Designing a nanobody against EthD

The target is the bacterial ethyl tert-butyl ether degradation protein EthD: MVKIVFCLRRNPAMSTEEFQDYWRNRHASLVAERAASLGILRYVQSHRLQTAAFDYMADERGCHVPPYDGVAELWFGSEKVLTRTKAPPEAALEATRDLIADEARFIDLQNSPIFVAVEHEIL

The starting binder is a nanobody, numbered sequentially along its chain: DVQLVESGGGLVQPGGSLRLSCAASGRDFEYFSFGWFRQAPGKAREFVVAISRFGRTKDAVSLEGRFTISRDNAKNTVYLQINSLRPEDTAVYYCASVIILLGQPVEEPDAWAYWGQGTLVTVSS

The two are predicted to dock like this:
Amino acid sequence: MVKIVFCLRRNPAMSTEEFQDYWRNRHASLVAERAASLGILRYVQSHRLQTAAFDYMADERGCHVPPYDGVAELWFGSEKVLTRTKAPPEAALEATRDLIADEARFIDLQNSPIFVAVEHEIL
Amino acid sequence: DVQLVESGGGLVQPGGSLRLSCAASGRDFEYFSFGWFRQAPGKAREFVVAISRFGRTKDAVSLEGRFTISRDNAKNTVYLQINSLRPEDTAVYYCASVIILLGQPVEEPDAWAYWGQGTLVTVSS
Repeated sequence: MVKIVFCLRRNPAMSTEEFQDYWRNRHASLVAERAASLGILRYVQSHRLQTAAFDYMADERGCHVPPYDGVAELWFGSEKVLTRTKAPPEAALEATRDLIADEARFIDLQNSPIFVAVEHEIL
Repeated sequence: DVQLVESGGGLVQPGGSLRLSCAASGRDFEYFSFGWFRQAPGKAREFVVAISRFGRTKDAVSLEGRFTISRDNAKNTVYLQINSLRPEDTAVYYCASVIILLGQPVEEPDAWAYWGQGTLVTVSS
């Protein structure tokens, strides 16, 4: 099993509240509707909590990179997706196009890292 | 949903240059990656060069950089510039496109979703 980890910085034209609402209530529906055609088995959004109680955690560790506004995680059934030798079906191509277009509406893409990961469960 | 039409093929002399065009119809050109393949008589279709959505390119190492791909999103057109033409470059040249989902081996013909009908390039000495 592999997953996509998408580390989001919000579109600077949006407030935090607008970004969180769009992501959770608008973009999430587009992902859910297209999950089967894309082979997405699980989709989780982690929204950054912005409370003073957590402000110093990064400073105490010497972490100086600004935090992301959230993280999206999408799970796929196997590493076979990475070694795929056949073009996706047309429905998957259209779903990918739709999600990429919608991501541009609320994500600062040039400052949002995305990568593929394999999980190692430690506990 | 996407139609690709190649043009610009023809008869050229060895050492010459040629520019092929691939006109893409349909929506969403800006989301596609494009590639050029070629097929010489009696041979399998082989990878020439590809270009990603934002302009990153990959070319077949054996072609020694003589083949350059570019794209013009305003004209919905992909180009193949072929320099220092050799008789072994004689082939039907095909344009292909796909929207990359995760990662795909762009050198593999089966990894591409849409194909043009091809344009013939003949290099004759």

All structures and binding effects described here come from computation, and none has been measured.

Step 1. The replacement Ile99→Val, in the binder's CDR3 loop, gives a large predicted loss against the starting design. Ile99 rests against Leu93, Thr96 and Arg97, which lie along a target helix. With valine, the nanobody can no longer be placed on the target with confidence, so there are no reliable new contacts to compare. Valine keeps the branched shape of isoleucine but is one carbon shorter, which suggests that this site depends on a close fit. The starting design remains the running best.

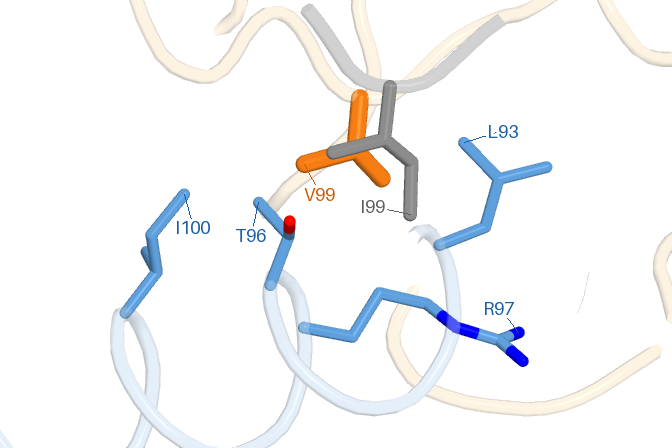
Binder Ile99→Val beside target Leu93, Thr96, Arg97 and Ile100, with the old side chain in gray, the new one in orange and target residues in blue. The close-ups each come from a single predicted structure, whose polar contacts are dashed; the text goes by what most predictions agree on, which may be fewer bonds.

Step 2. Tyr31→Trp, in the binder's CDR1, is computed to be strongly unfavorable. Tyrosine lies against target Arg97, Ile100 and Ala101, farther along the same helix. Tryptophan touches the same residues, and binder Pro105 even gains a contact with target Arg84, so the contacts do not explain the loss. The larger ring system may sit less comfortably on the helix, or the tyrosine hydroxyl may matter. Tyr31 stays.

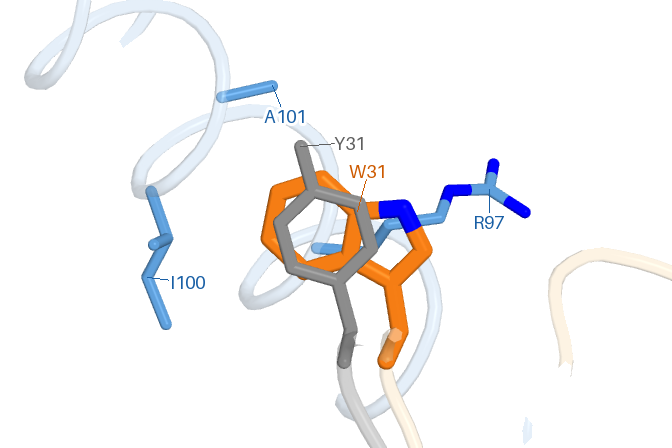
Binder Tyr31→Trp with target Arg97, Ile100 and Ala101.

Step 3. With Tyr114→Lys in CDR3, the binder is much less likely to bind, by the model. The tyrosine ring covers target Leu93. Lysine gives up that contact and forms a salt bridge with target Glu90, while binder Ile99 also loses touch with Leu93. An exposed salt bridge competes with water and often contributes little, so it is probably a poor exchange for burying a hydrophobic side chain. The running best keeps Tyr114.

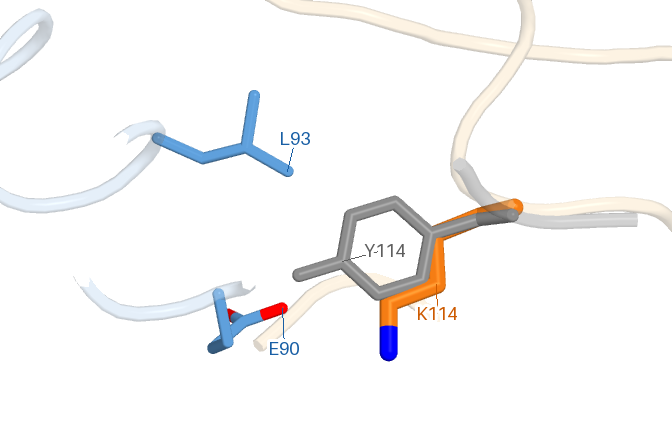
Binder Tyr114→Lys with target Glu90 and Leu93.

Step 4. Ile99→Asp in CDR3 is expected to reduce affinity sharply. The isoleucine contacts with target Leu93, Thr96 and Arg97 give way to a complex too uncertain to interpret. A nearby arginine might seem to invite an acidic partner, but aspartate is short and costly to strip of water, and it probably cannot replace a nonpolar surface fitted against the helix. The replacement is dropped.

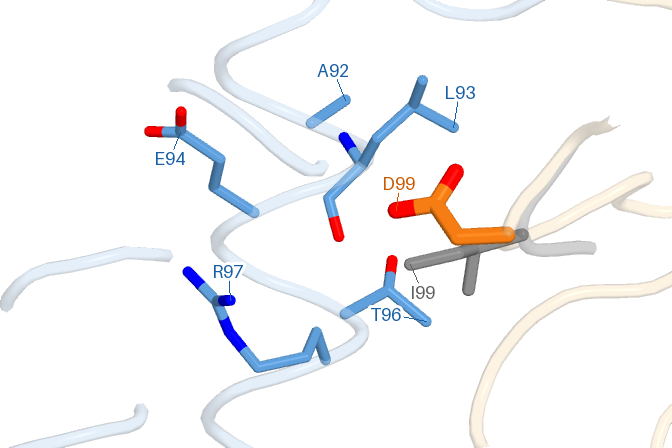
Binder Ile99→Asp, laid onto the earlier design's pose, with target Ala92, Leu93, Glu94, Thr96 and Arg97.

Step 5. Leu102→Val in CDR3 makes the modelled interaction stronger. Leucine reaches target Ile4, on a strand, and Val81. The shorter valine instead meets target Leu82, and the neighboring binder residue Leu101 gains a contact with target Pro88. The position stays hydrophobic but changes partners, so a plausible reading is that the smaller side chain lets this part of the loop settle more favorably. The design with Val102 becomes the running best.

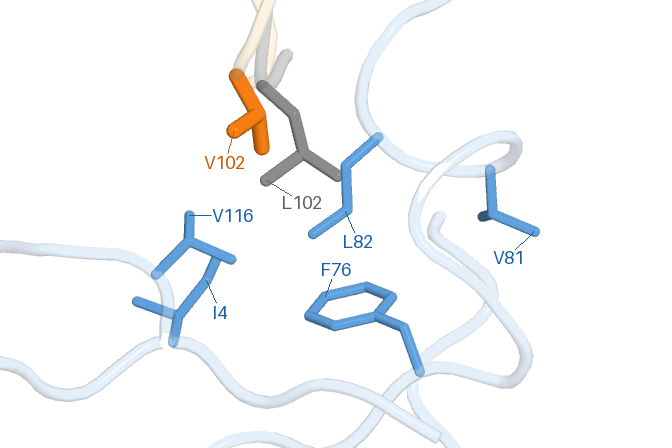
Binder Leu102→Val with target Ile4, Phe76, Val81, Leu82 and Val116.

Step 6. Ala111→Gln, later in CDR3, brings a predicted loss. Alanine only grazes the target loop at Thr85, Lys86 and Ala87. Glutamine lies against Thr85 and hydrogen-bonds to the backbone of target Arg84 and Thr85. Elsewhere, however, binder Leu101 loses target Pro88, and binder Gly103 loses its backbone hydrogen bond with target Leu82. The longer side chain seems to make its own contacts at the expense of the rest of the loop, which is why a replacement must be judged across the whole interface. Ala111 is retained.

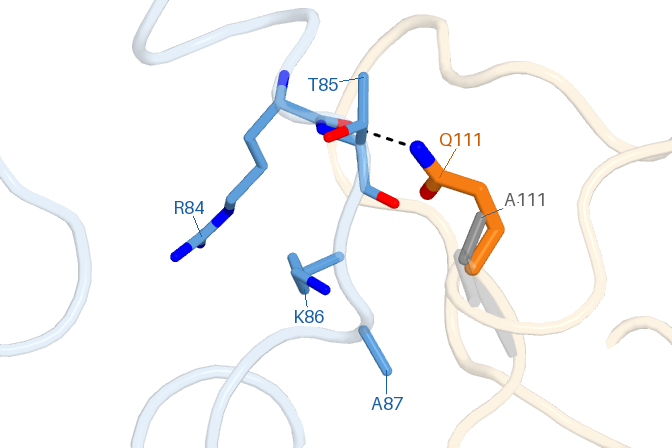
Binder Ala111→Gln with target Arg84, Thr85, Lys86 and Ala87.

Step 7. Tyr31→Lys in CDR1 leaves the binder far less likely to bind, by the model. Where tyrosine covers target Arg97, Ile100 and Ala101, the lysine variant finds no dependable binding arrangement. Lysine lacks a flat ring and would bring a positive charge close to Arg97. Since tryptophan also fares badly, the site appears to favor the particular size and chemistry of tyrosine, which stays in the running best.

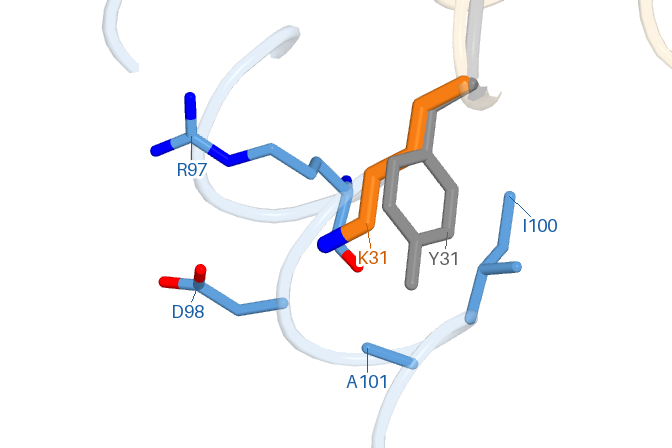
Binder Tyr31→Lys, laid onto the earlier design's pose, with target Arg97, Asp98, Ile100 and Ala101.

Step 8. Leu101→Trp in CDR3 is expected to enhance affinity. In the running best, leucine touches target Pro88 and Thr96. Tryptophan keeps Thr96, gives up Pro88, and reaches target Leu38, Phe76, Arg84 and Leu99. These residues come from separate stretches of the chain and outline a largely hydrophobic pocket, which the broad indole ring probably fills better than leucine does. Compare step 2, where tryptophan finds no new partners of its own. Trp101 joins Val102 in the running best.

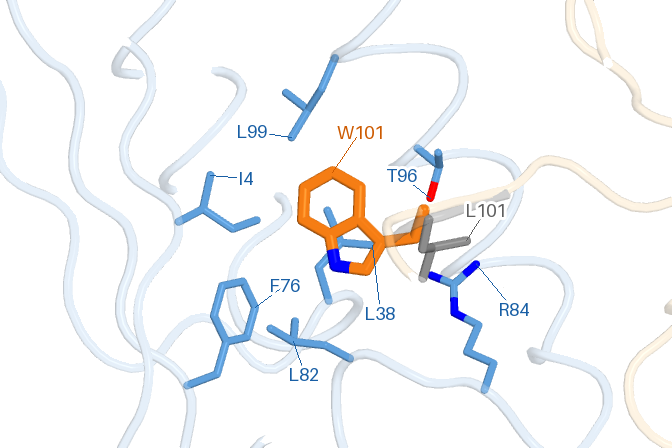
Binder Leu101→Trp with target Ile4, Leu38, Phe76, Leu82, Arg84, Thr96 and Leu99.

Step 9. With Ile99→Leu in CDR3, the modelled interaction gets much weaker. Both side chains contact target Leu93, Thr96 and Arg97, so the identity of the partners does not account for the result. The two residues are isomers, but isoleucine branches right next to the backbone and leucine one carbon farther out. That difference could affect either the fit against the helix or the shape of the binder loop. Ile99 stays.

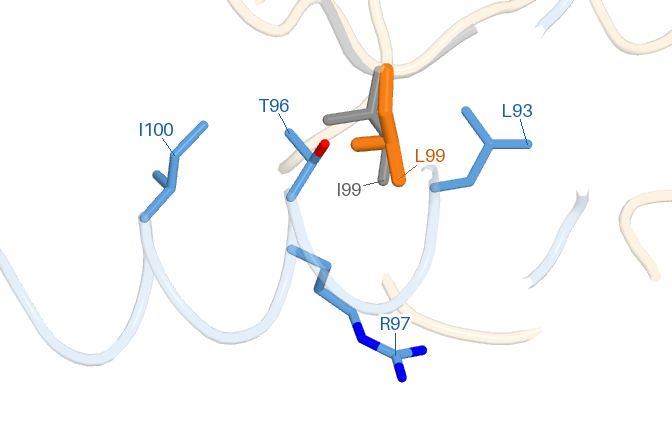
Binder Ile99→Leu with target Leu93, Thr96, Arg97 and Ile100.

Step 10. Trp112→Gln in CDR3 is computed to be about neutral. Tryptophan and glutamine each make only glancing contact with target Ala87, and the loss of the contact between binder Pro105 and target Arg84 has no evident cost. Exchanging a large aromatic residue for a polar one with so little effect suggests that this side chain contributes little to the interface. The running best is unchanged.

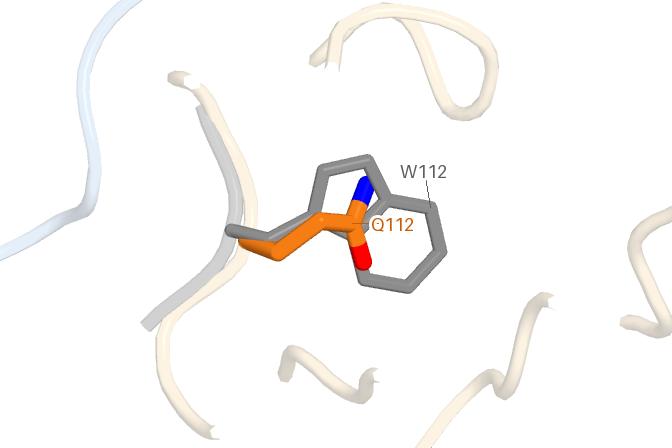
Binder Trp112→Gln, with no target residue close enough to be drawn.

Step 11. Ile99→Val, now made in a CDR3 carrying Trp101 and Val102, is computed to be unfavorable. This time the complex can be interpreted. Of the isoleucine's partners on the target, Leu93, Thr96 and Arg97, valine keeps only Thr96, and binder Val98 loses its contact with target Pro88. The earlier replacements may help hold the loop in place, but valine still appears too short to span this face of the helix. Isoleucine is kept.

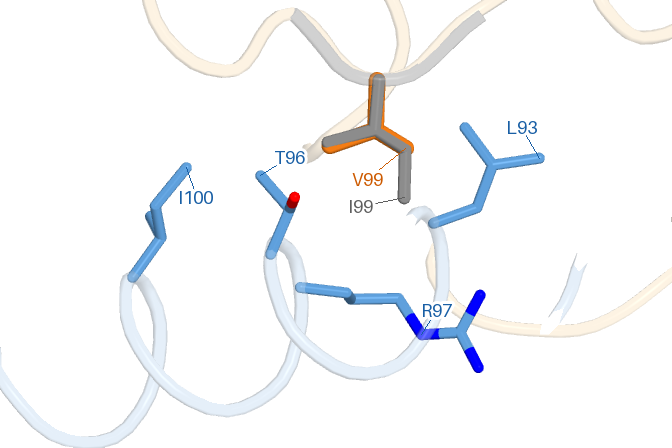
Binder Ile99→Val with target Leu93, Thr96, Arg97 and Ile100.

Step 12. Trp112→Ile in CDR3 leaves predicted affinity essentially unchanged. Like tryptophan, isoleucine just brushes target Ala87. Binder Ala111 gains a backbone hydrogen bond with target Thr85, while binder Pro105 loses its contact with target Arg84. Aromatic, polar and aliphatic side chains all perform similarly here, as one would expect at the edge of an interface. The running best retains Trp112.

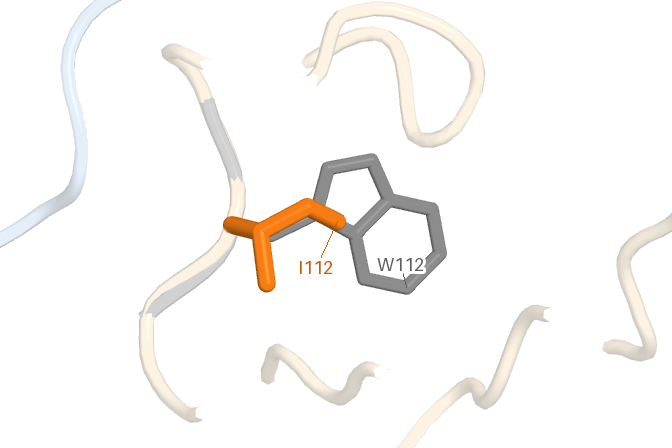
Binder Trp112→Ile, with no target residue close enough to be drawn.

Step 13. Ile99→Gln in CDR3 produces a large predicted loss. Isoleucine holds target Leu93, Thr96 and Arg97, whereas the glutamine variant has no reliable placement on the target. Glutamine is long enough and uncharged, but its flexible chain and polar amide are probably poor substitutes for a compact hydrocarbon. Together with valine, aspartate and leucine, it points to a site that needs both nonpolar character and a specific shape. The replacement is not kept.

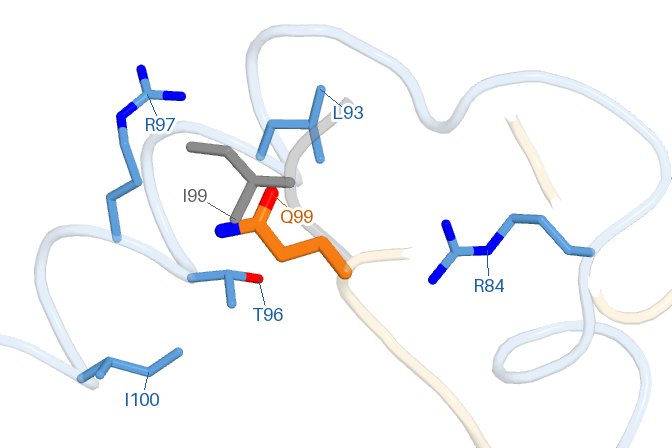
Binder Ile99→Gln with target Arg84, Leu93, Thr96, Arg97 and Ile100.

Step 14. After Gly103→Trp in CDR3, the binder is about as likely to bind as before, by the model. Glycine makes a backbone hydrogen bond with target Leu82, and tryptophan replaces this with a contact against target Thr83. Binder Trp101 also picks up target Ile4, while binder Pro105 loses target Arg84. There is evidently room for a large side chain, but the gains and losses may simply offset one another. Gly103 remains.

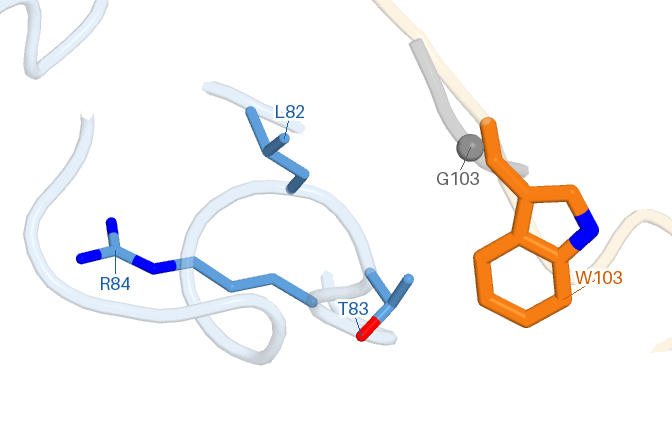
Binder Gly103→Trp with target Leu82, Thr83 and Arg84.

Step 15. Pro105→Lys in CDR3 yields a predicted gain. Proline leans on target Arg84 and Thr85. Lysine keeps the Thr85 contact and forms a backbone-to-backbone hydrogen bond with Arg84. Proline has no amide hydrogen and restricts the chain's geometry, so removing it plausibly frees the binder backbone to pair with the target loop. No salt bridge appears, and nothing here shows that the positive charge is responsible. Lys105 is carried forward with Trp101 and Val102 in the running best.

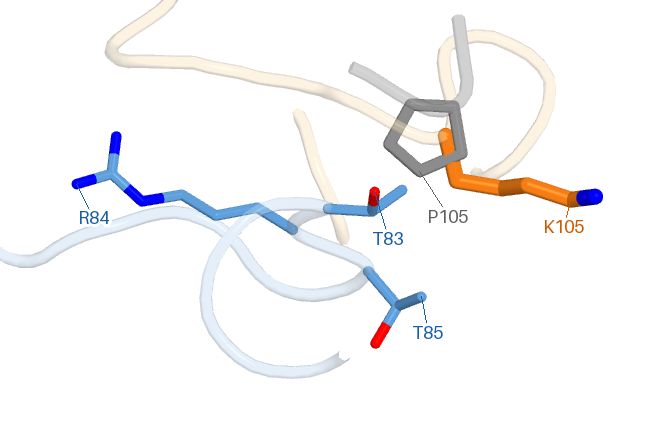
Binder Pro105→Lys with target Thr83, Arg84 and Thr85.

Step 16. Ser33→Thr, in CDR1, makes no appreciable difference to the modelled interaction. Neither residue has a persistent contact with the target, although binder Gln104 gains one with target Arg84. Adding a methyl group while keeping the hydroxyl is a mild change, and it seems to matter little away from the contact surface. The running best keeps Ser33.

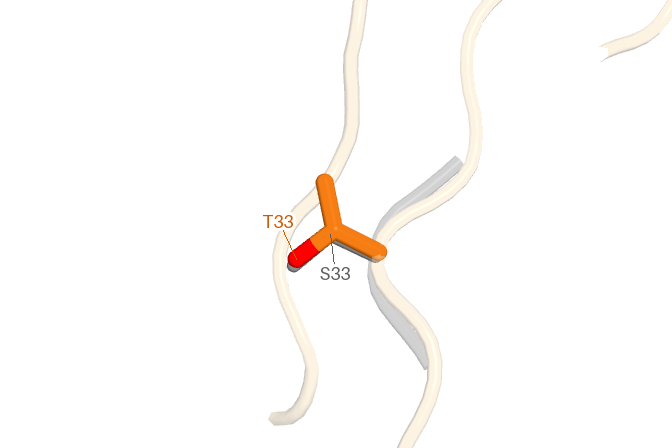
Binder Ser33→Thr, with no target residue close enough to be drawn.

Step 17. Ile100→Leu in the binder's CDR3 is expected to reduce affinity. Both side chains only skim the target's Thr96 and Ile100. The visible change is next door, where binder Trp101 gains target Arg84 but loses target Ile40 and Leu99, hydrophobic partners it has in the running best. This suggests that binder Ile100 acts indirectly, shaping the loop so that the tryptophan sits well in its pocket. The replacement is dropped.

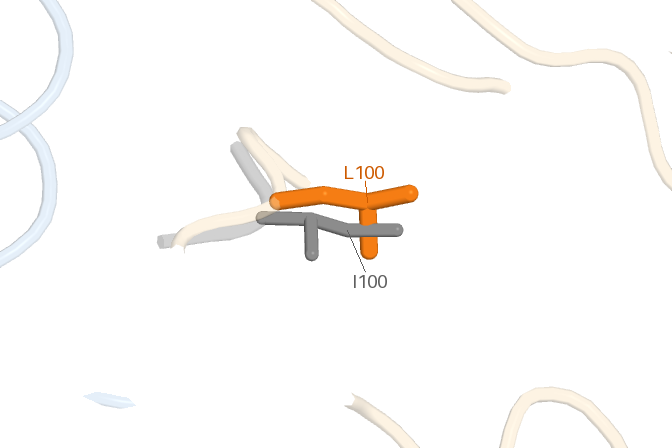
Binder Ile100→Leu, with no target residue close enough to be drawn.

The best design overall is the one from step 15, which carries Leu101→Trp, Leu102→Val and Pro105→Lys. Its interface is predicted with confidence, and by the model it is much more likely to bind than the starting design.

Its sequence is: DVQLVESGGGLVQPGGSLRLSCAASGRDFEYFSFGWFRQAPGKAREFVVAISRFGRTKDAVSLEGRFTISRDNAKNTVYLQINSLRPEDTAVYYCASVIIWVGQKVEEPDAWAYWGQGTLVTVSS

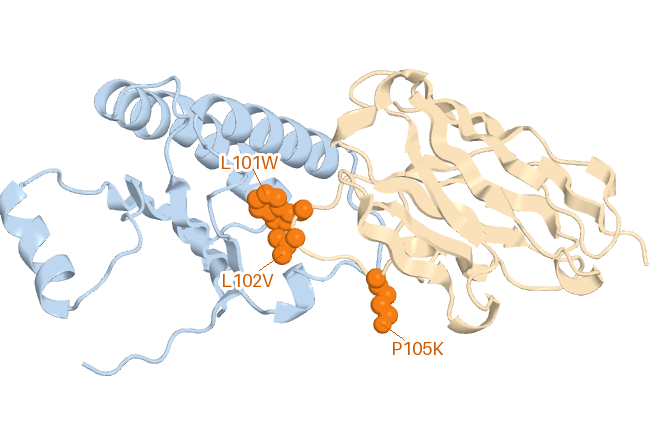
The whole final complex, with the target in pale blue, the binder in pale orange and the side chains that differ from the start as orange spheres.

The predictions favor a binder that covers the target helix running from Leu93 to Ala101 with precisely fitted side chains. The binder needs isoleucine at position 99 against target Leu93 and Thr96, tyrosine at 114 over Leu93, and tyrosine at 31 against target Arg97, Ile100 and Ala101. Binder Asp28 adds a salt bridge with Arg97, though its contribution is untested. Beside the helix, the pocket formed by target Leu38, Ile40, Phe76, Thr96 and Leu99 favors a large aromatic residue, tryptophan, at binder position 101. Its neighbors do best as isoleucine at 100, apparently for support, and the smaller hydrophobic valine at 102, against target Leu82.

Along the target stretch from Leu82 to Ala87, the modelled interface relies largely on backbone hydrogen bonds, made by binder Gly103, Lys105 and Asp110. Lysine is preferred to proline at 105, and alanine to glutamine at 111, while the replacements tried at 33, 103 and 112 change little. The predictions argue against charged residues at binder positions 31, 99 and 114, against even conservative replacements at 31, 99 and 100, and against gaining a polar contact at the cost of the packing around it.